The starting design is a nanobody (VHH) of 122 residues, and it has no settled place on its target: the modelling cannot say with confidence how the two fit together. That target is the Rho-GAP domain of human Rho GTPase-activating protein 44. Every structure and binding effect described here is computed rather than measured.

Target sequence: KPLEEHLTISGREIAFPIEACVTMLLECGMQEEGLFRVAPSASKLKKLKAALDCCVVDVQEYSADPHAIAGALKSYLRELPEPLMTFELYDEWIQASNVQEQDKKLQALWNACEKLPKANHNNIRYLIKFLSKLSEYQDVNKMTPSNMAIVLGPNLLWPQAEGNITEMMTTVSLQIVGIIEPIIQHADWFF

Starting nanobody: QVQLVESGGGLVQAGGSLRLSCAASGRTSGLLAMAWFRRAPGKEREFVAAIQEYVDITYYTDSVKGRFTISRDHAKNTVSLQMNSLRPEDTAVYYCAALLLQYKPKHLTYSWGQGTRVTVSA

Predicted complex (target, then binder):
Amino acid sequence: KPLEEHLTISGREIAFPIEACVTMLLECGMQEEGLFRVAPSASKLKKLKAALDCCVVDVQEYSADPHAIAGALKSYLRELPEPLMTFELYDEWIQASNVQEQDKKLQALWNACEKLPKANHNNIRYLIKFLSKLSEYQDVNKMTPSNMAIVLGPNLLWPQAEGNITEMMTTVSLQIVGIIEPIIQHADWFF
Amino acid sequence: QVQLVESGGGLVQAGGSLRLSCAASGRTSGLLAMAWFRRAPGKEREFVAAIQEYVDITYYTDSVKGRFTISRDHAKNTVSLQMNSLRPEDTAVYYCAALLLQYKPKHLTYSWGQGTRVTVSA
């Protein structure tokens, strides 16, 4: 379902799967090595996804498996009908990633971010603030902004129509990392 | 830094099947995708199939669509290529490749395995 439809039906500003997963990870996952990178247990992931779809989650049941929580969050983001960062802004995001001068790049990224629909902006802010906080534990969890951009970028932004296969694998992947990494690094400036 | 070891090549009759496997070890920092390429005698290395590391998106060259299936097993740290309905023109050395994001400078590179030979007889 579209993000705005989820929020309208539920009366929420932040999507329940995002809020629930982030809340659980703040309590039990901040020091977990490889969070978002390490593959979750398939059975625990399936079980948690079902609980999140029903908006009924026992936090203590999943506190021993942060990778299932991270996996469920990634799955929710990817399964949205369009990326959280939207198809409409895709070209603007990509153009910003190509700016070579850092200050101008950050301004271009901020401009794209400010054009997001309010619902998308609120949820991206919530998620990015969490990722920035997670990066403060990188000496233990090994999740730097660049690592997070690699593992989460494809779940936050993807093209609506497929182009050349080689370009999709290579150039687009690098461009998406170049968008997400600075946003995480400079989260306080963006939000 | 990443080591890739292929297995499963061999001789097979046209119409037959083979499953290639590639075990990855070592540092996978920056890994974006795993792929298979092939080199037929006297030809350039060509792309066959790829799978993105952190989303379930696959790519295939047109000549293998519907016949080959790439899959990723994160628990075993392997990538596999199931090759069905093989044809003599599939004869090649097949290489496992890892697409890595490197820094200093920021760029993409492939790390390659040694290859496994597949021969498809008429």

Residues are numbered sequentially along each chain, not by an antibody scheme. Each mutant is made from, and compared with, the best design so far, called the reference.

The first mutant changes Gln52 to Glu in CDR2 and Leu101 to Tyr in CDR3, two of the nanobody's three binding loops. Predicted binding is reduced. One change puts a negative charge in place of a neutral amide, and the other swaps an aliphatic side chain for a larger aromatic one. Neither design has a reliable pose, so no contacts explain the loss. The starting design remains the reference.

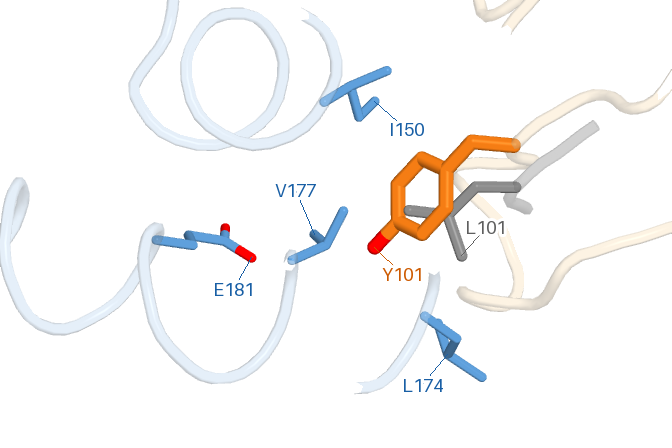
Leu101 to Tyr, with the old side chain in gray, the new one in orange, and target residues Ile150, Leu174, Val177 and Glu181 in blue. Only one of the repeated predictions is pictured each time, with dashes for its possible hydrogen bonds; the text follows the consensus of the predictions, so the two can differ.

With Lys106 to His in CDR3, predicted affinity decreases. A long, flexible, positively charged side chain gives way to a shorter ring that is mostly neutral. Charge or reach may matter here, but with the nanobody still unplaced this is only a guess. Lys106 stays.

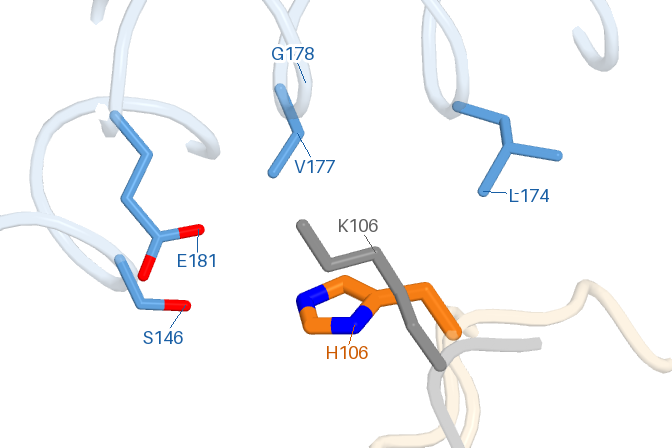
Lys106 to His, shown with target residues Ser146, Leu174, Val177, Gly178 and Glu181.

The next mutant changes Gly30 to Asn and Leu32 to Phe, both in CDR1, and predicted binding is improved. The nanobody now takes up a defined position, with Phe32 resting against Ile150 and Ser173 on the target's helices. Asn30 makes no consistent contact with the target.

A plausible reading is that the broad, flat phenyl ring fills this patch better than leucine can. However, replacing glycine also restricts a loop's backbone, so Asn30 could help without touching the target, and the two effects cannot be separated. Both changes are carried forward in the new reference.

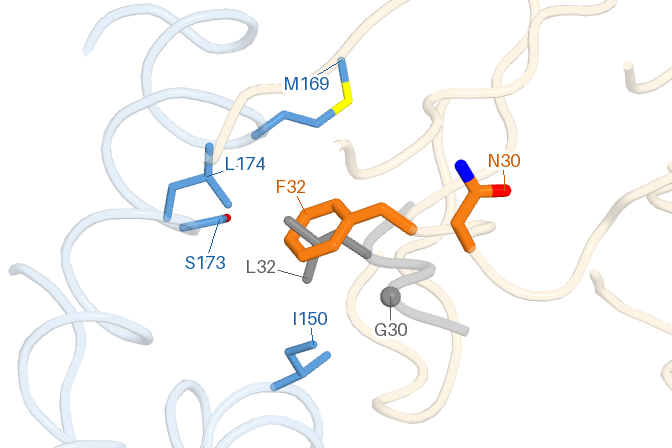
Leu32 to Phe and Gly30 to Asn, with target residues Ile150, Met169, Ser173 and Leu174.

Changing Ala50 to Val and Tyr54 to Asn, both in CDR2, greatly reduces predicted binding. In the reference, Ala50 just grazes the target's Met169. Tyr54 does much more: it hydrogen-bonds to target Arg37, lies against that arginine and Val151, and makes a backbone hydrogen bond to target Lys74.

The mutant loses its defined pose. Asparagine can form hydrogen bonds, but it has neither the reach nor the ring surface of tyrosine, which makes it the likelier cause. Crowding by the branched Val50 could also contribute. Neither change is kept.

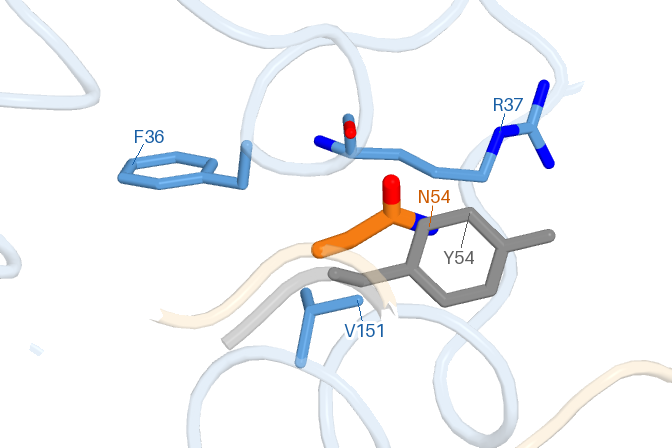
Tyr54 to Asn, with target residues Phe36, Arg37 and Val151.

When His107 is changed to Ser and Leu108 to Val in CDR3, predicted affinity probably decreases. Locally, little differs. Ser107 brushes target Leu174 as the histidine does, and Val108 keeps the leucine's contacts with target Thr170 and Leu174.

The differences appear farther away. The binder's Ser29 and Tyr54 lose their hydrogen bonds to target Arg37, and its Val55 leaves target Val151. In exchange, binder Gln52 hydrogen-bonds to target Ser173, while binder Asp56 and Leu101 meet target Arg78 and Leu174, respectively. The smaller side chains may let the nanobody shift at the expense of its hold on Arg37. The reference stands.

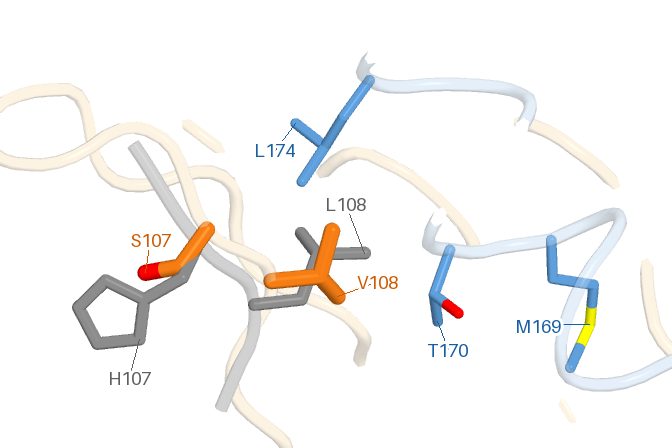
Leu108 to Val and His107 to Ser, with target residues Met169, Thr170 and Leu174.

Pairing Tyr54 to Asn with Tyr59 to Ile in CDR2 gives a large decrease in predicted affinity. The two tyrosines serve different parts of the target in the reference: Tyr54 engages Arg37, Lys74 and Val151, while Tyr59 covers the hydrophobic side chains of Ile165 and Met169. With both rings gone, the nanobody can no longer be placed reliably. Either loss might be enough, and this mutant cannot apportion the blame. It is set aside.

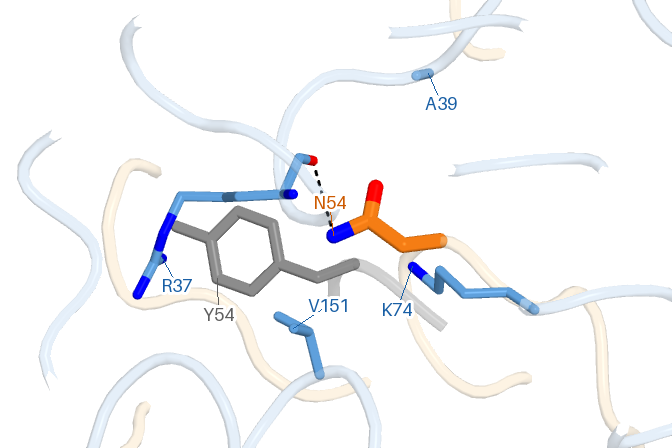
Tyr54 to Asn, with target residues Arg37, Ala39, Lys74 and Val151.

Lys106 to Trp, alone in CDR3, sharply reduces predicted binding. The reference's lysine forms a salt bridge with the target's Glu181, whereas the mutant has no dependable pose. Tryptophan offers plenty of hydrophobic surface but no charge to pair with glutamate, and its rigid bulk may be hard to accommodate. The result fits the earlier loss with histidine and suggests that this position suits a flexible, positive side chain. The lysine is retained.

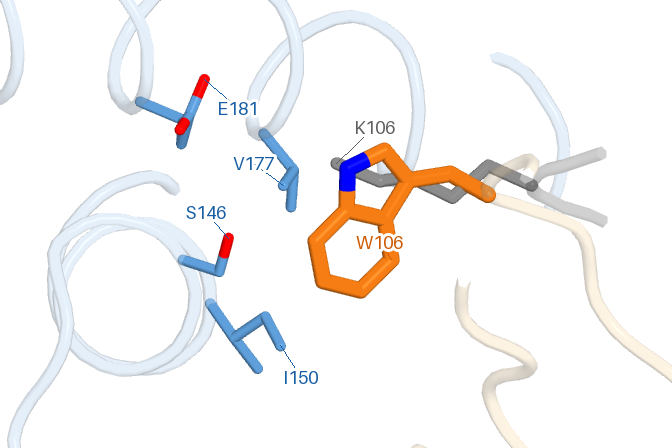
Lys106 to Trp, with target residues Ser146, Ile150, Val177 and Glu181.

With the single change Tyr59 to Leu in CDR2, predicted affinity decreases steeply. Tyr59 lies against target Ile165 and Met169, and leucine might seem a reasonable partner for such nonpolar residues, yet the defined pose disappears. Hydrophobicity alone appears insufficient: the patch probably needs the length or flat face of the ring. The tyrosine stays, and its replacement by isoleucine now looks like a plausible contributor to the earlier double mutant's loss.

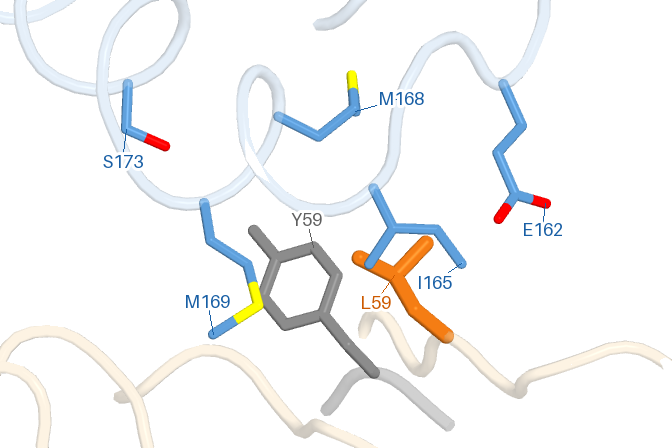
Tyr59 to Leu, with target residues Glu162, Ile165, Met168, Met169 and Ser173.

The next mutant combines Ser29 to Phe in CDR1 with Lys106 to Arg in CDR3. Predicted binding is slightly improved. Phe29 keeps the backbone hydrogen bond to target Arg37 that serine makes, and its ring adds no clear contact. Arg106 preserves the salt bridge with target Glu181 and also lies along target Leu174 and Val177. The binder's Phe32 gains a contact with Leu174 too.

Arginine keeps the positive charge while adding length and a flat guanidinium group, so it may serve both the acid and its hydrophobic neighbours. The contacts point to this change, although it is not tested alone. The double mutant becomes the reference.

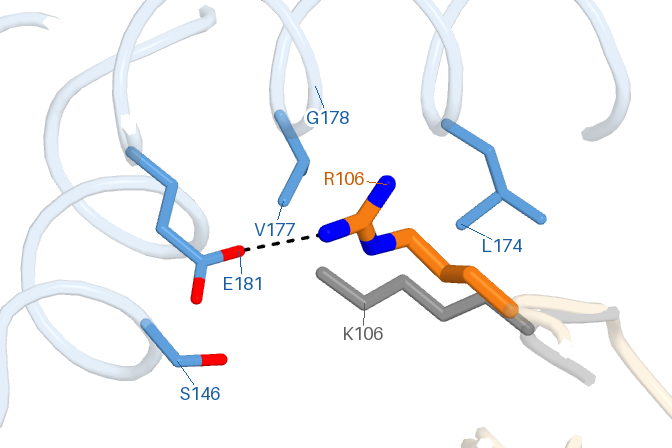
Lys106 to Arg, with target residues Ser146, Leu174, Val177, Gly178 and Glu181.

For Tyr54 to Lys in CDR2, predicted binding is strongly reduced. The tyrosine's contacts with target Arg37, Lys74 and Val151 give way to an uncertain pose. Lysine is long, but it lacks the ring and would bring a positive charge close to two basic target residues. This single change shows that position 54 matters in its own right. Since both mutants with neutral asparagine here also fare badly, the missing tyrosine is a more general explanation than repulsion alone. The change is dropped.

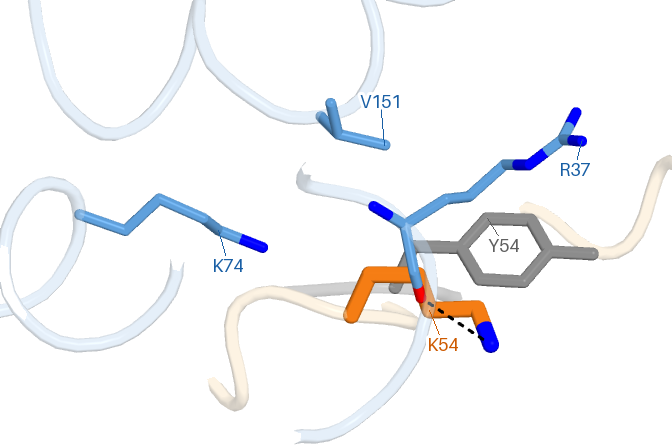
Tyr54 to Lys, with target residues Arg37, Lys74 and Val151.

Changing Ile57 to Lys in CDR2 decreases predicted affinity. Isoleucine nestles against the target's Arg78 and Pro154, and lysine trades that packing for a salt bridge with target Glu162. Binder Asp56 gains a backbone hydrogen bond to Arg78, but binder Ala50 parts from target Met169, and Tyr54 loses both its hydrogen bond to target Arg37 and its contact with Val151. A new charge pair, which must compete with water, apparently does not repay the lost packing and the disturbance around Tyr54. The reference keeps Ile57.

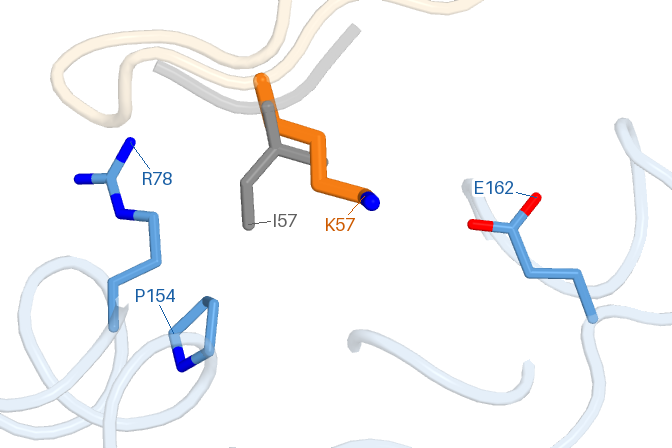
Ile57 to Lys, with target residues Arg78, Pro154 and Glu162.

Arg106 to Thr and His107 to Leu come together in CDR3, and predicted binding is reduced. Short, neutral Thr106 gives up the salt bridge to target Glu181 and the packing against Val177, and only skims Leu174. Leu107 is as marginal at that target leucine as histidine is.

Elsewhere, binder Thr28 gains a backbone hydrogen bond to target Arg37, and Phe29 settles against target Arg37 and Asn147. Meanwhile binder Phe32, Val55 and Ile57 lose contact with target Leu174, Val151 and Arg78, respectively. Losing the arginine is the likelier cause, though Leu107 may share in it. Neither change is adopted.

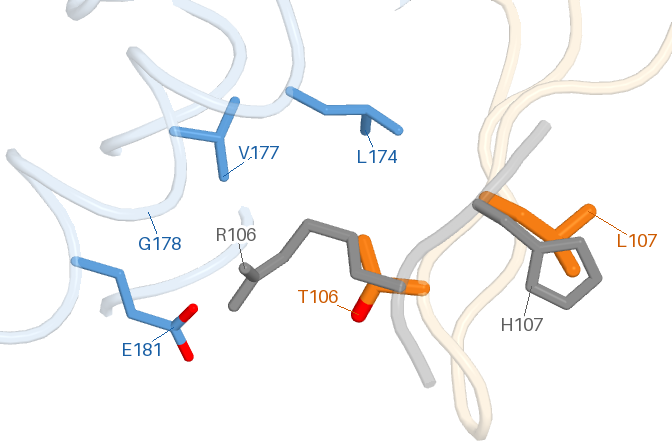
Arg106 to Thr and His107 to Leu, with target residues Leu174, Val177, Gly178 and Glu181.

With Val55 to Tyr in CDR2 and Leu99 to Lys in CDR3, predicted affinity decreases greatly. Both original residues make hydrophobic contacts, Val55 with target Val151 and Leu99 with target Met169, and the mutant finds no clear position. Tyrosine may be too large for the valine's space, and lysine may bring a charge onto a nonpolar surface. Either could account for the result, and both are discarded.

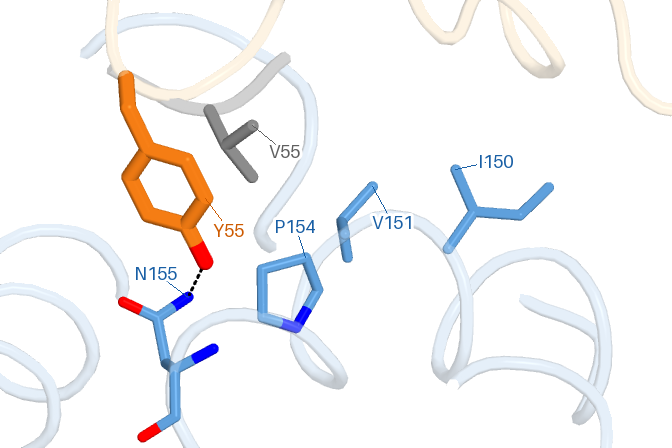
Val55 to Tyr, with target residues Ile150, Val151, Pro154 and Asn155.

Changing Tyr103 to Glu in CDR3 increases predicted affinity. The tyrosine hydrogen-bonds to target Ser146, whereas glutamate hardly reaches it. The binder's Arg106 now makes a hydrogen bond to that serine, while keeping its other contacts. Removing the ring may give the arginine room, or the negative charge may help orient it; either way, the benefit seems indirect. This mutant becomes the reference.

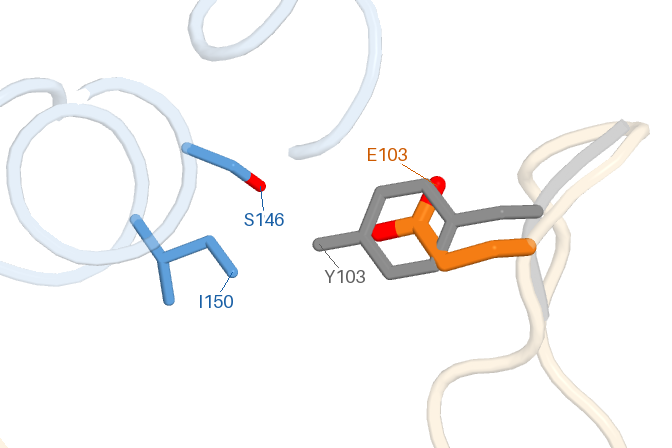
Tyr103 to Glu, with target residues Ser146 and Ile150.

That mutant is the best design overall, carrying Ser29 to Phe, Gly30 to Asn, Leu32 to Phe, Tyr103 to Glu and Lys106 to Arg. Its predicted binding is greatly improved over the start, and its interface is modelled with moderate confidence.

Final nanobody: QVQLVESGGGLVQAGGSLRLSCAASGRTFNLFAMAWFRRAPGKEREFVAAIQEYVDITYYTDSVKGRFTISRDHAKNTVSLQMNSLRPEDTAVYYCAALLLQEKPRHLTYSWGQGTRVTVSA

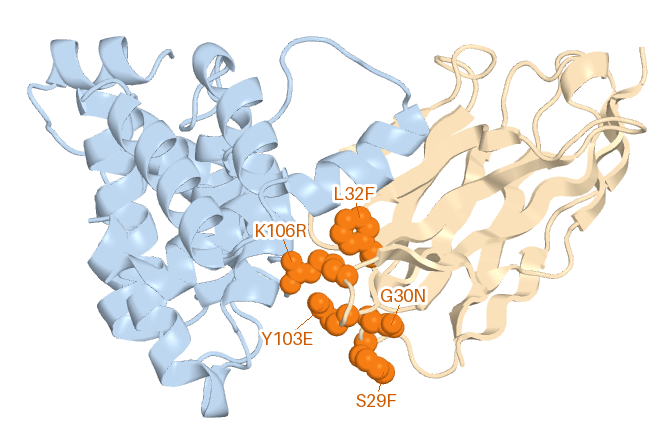
The whole final complex, with the target in pale blue, the binder in pale orange, and the side chains that differ from the start as orange spheres.

Against this mostly helical site, the predictions favor aromatic rings at three binder positions: Phe32 against target Ile150 and Ser173, Tyr54 against Arg37 and Val151, and Tyr59 against Ile165 and Met169. Single changes support both tyrosines, while Phe32 is tested only alongside Asn30. At binder position 106 they favor a long, positive side chain, with arginine reaching target Glu181, Leu174 and Val177, and also Ser146 when the binder has Glu103.

Nonpolar residues fill out the modelled interface. The binder's framework Phe47, with Ala50 and Leu99, gathers around target Met169; Val55 and Ile57 meet target Pro154; Leu101 meets target Ile150; and Leu108 covers target Thr170 and Leu174. The predictions argue against replacing either tyrosine with a nonaromatic residue, removing the charge at 106, or putting lysine where a hydrophobic side chain already packs. They also counsel against gaining a new polar contact at the cost of Tyr54's hold on the target's Arg37.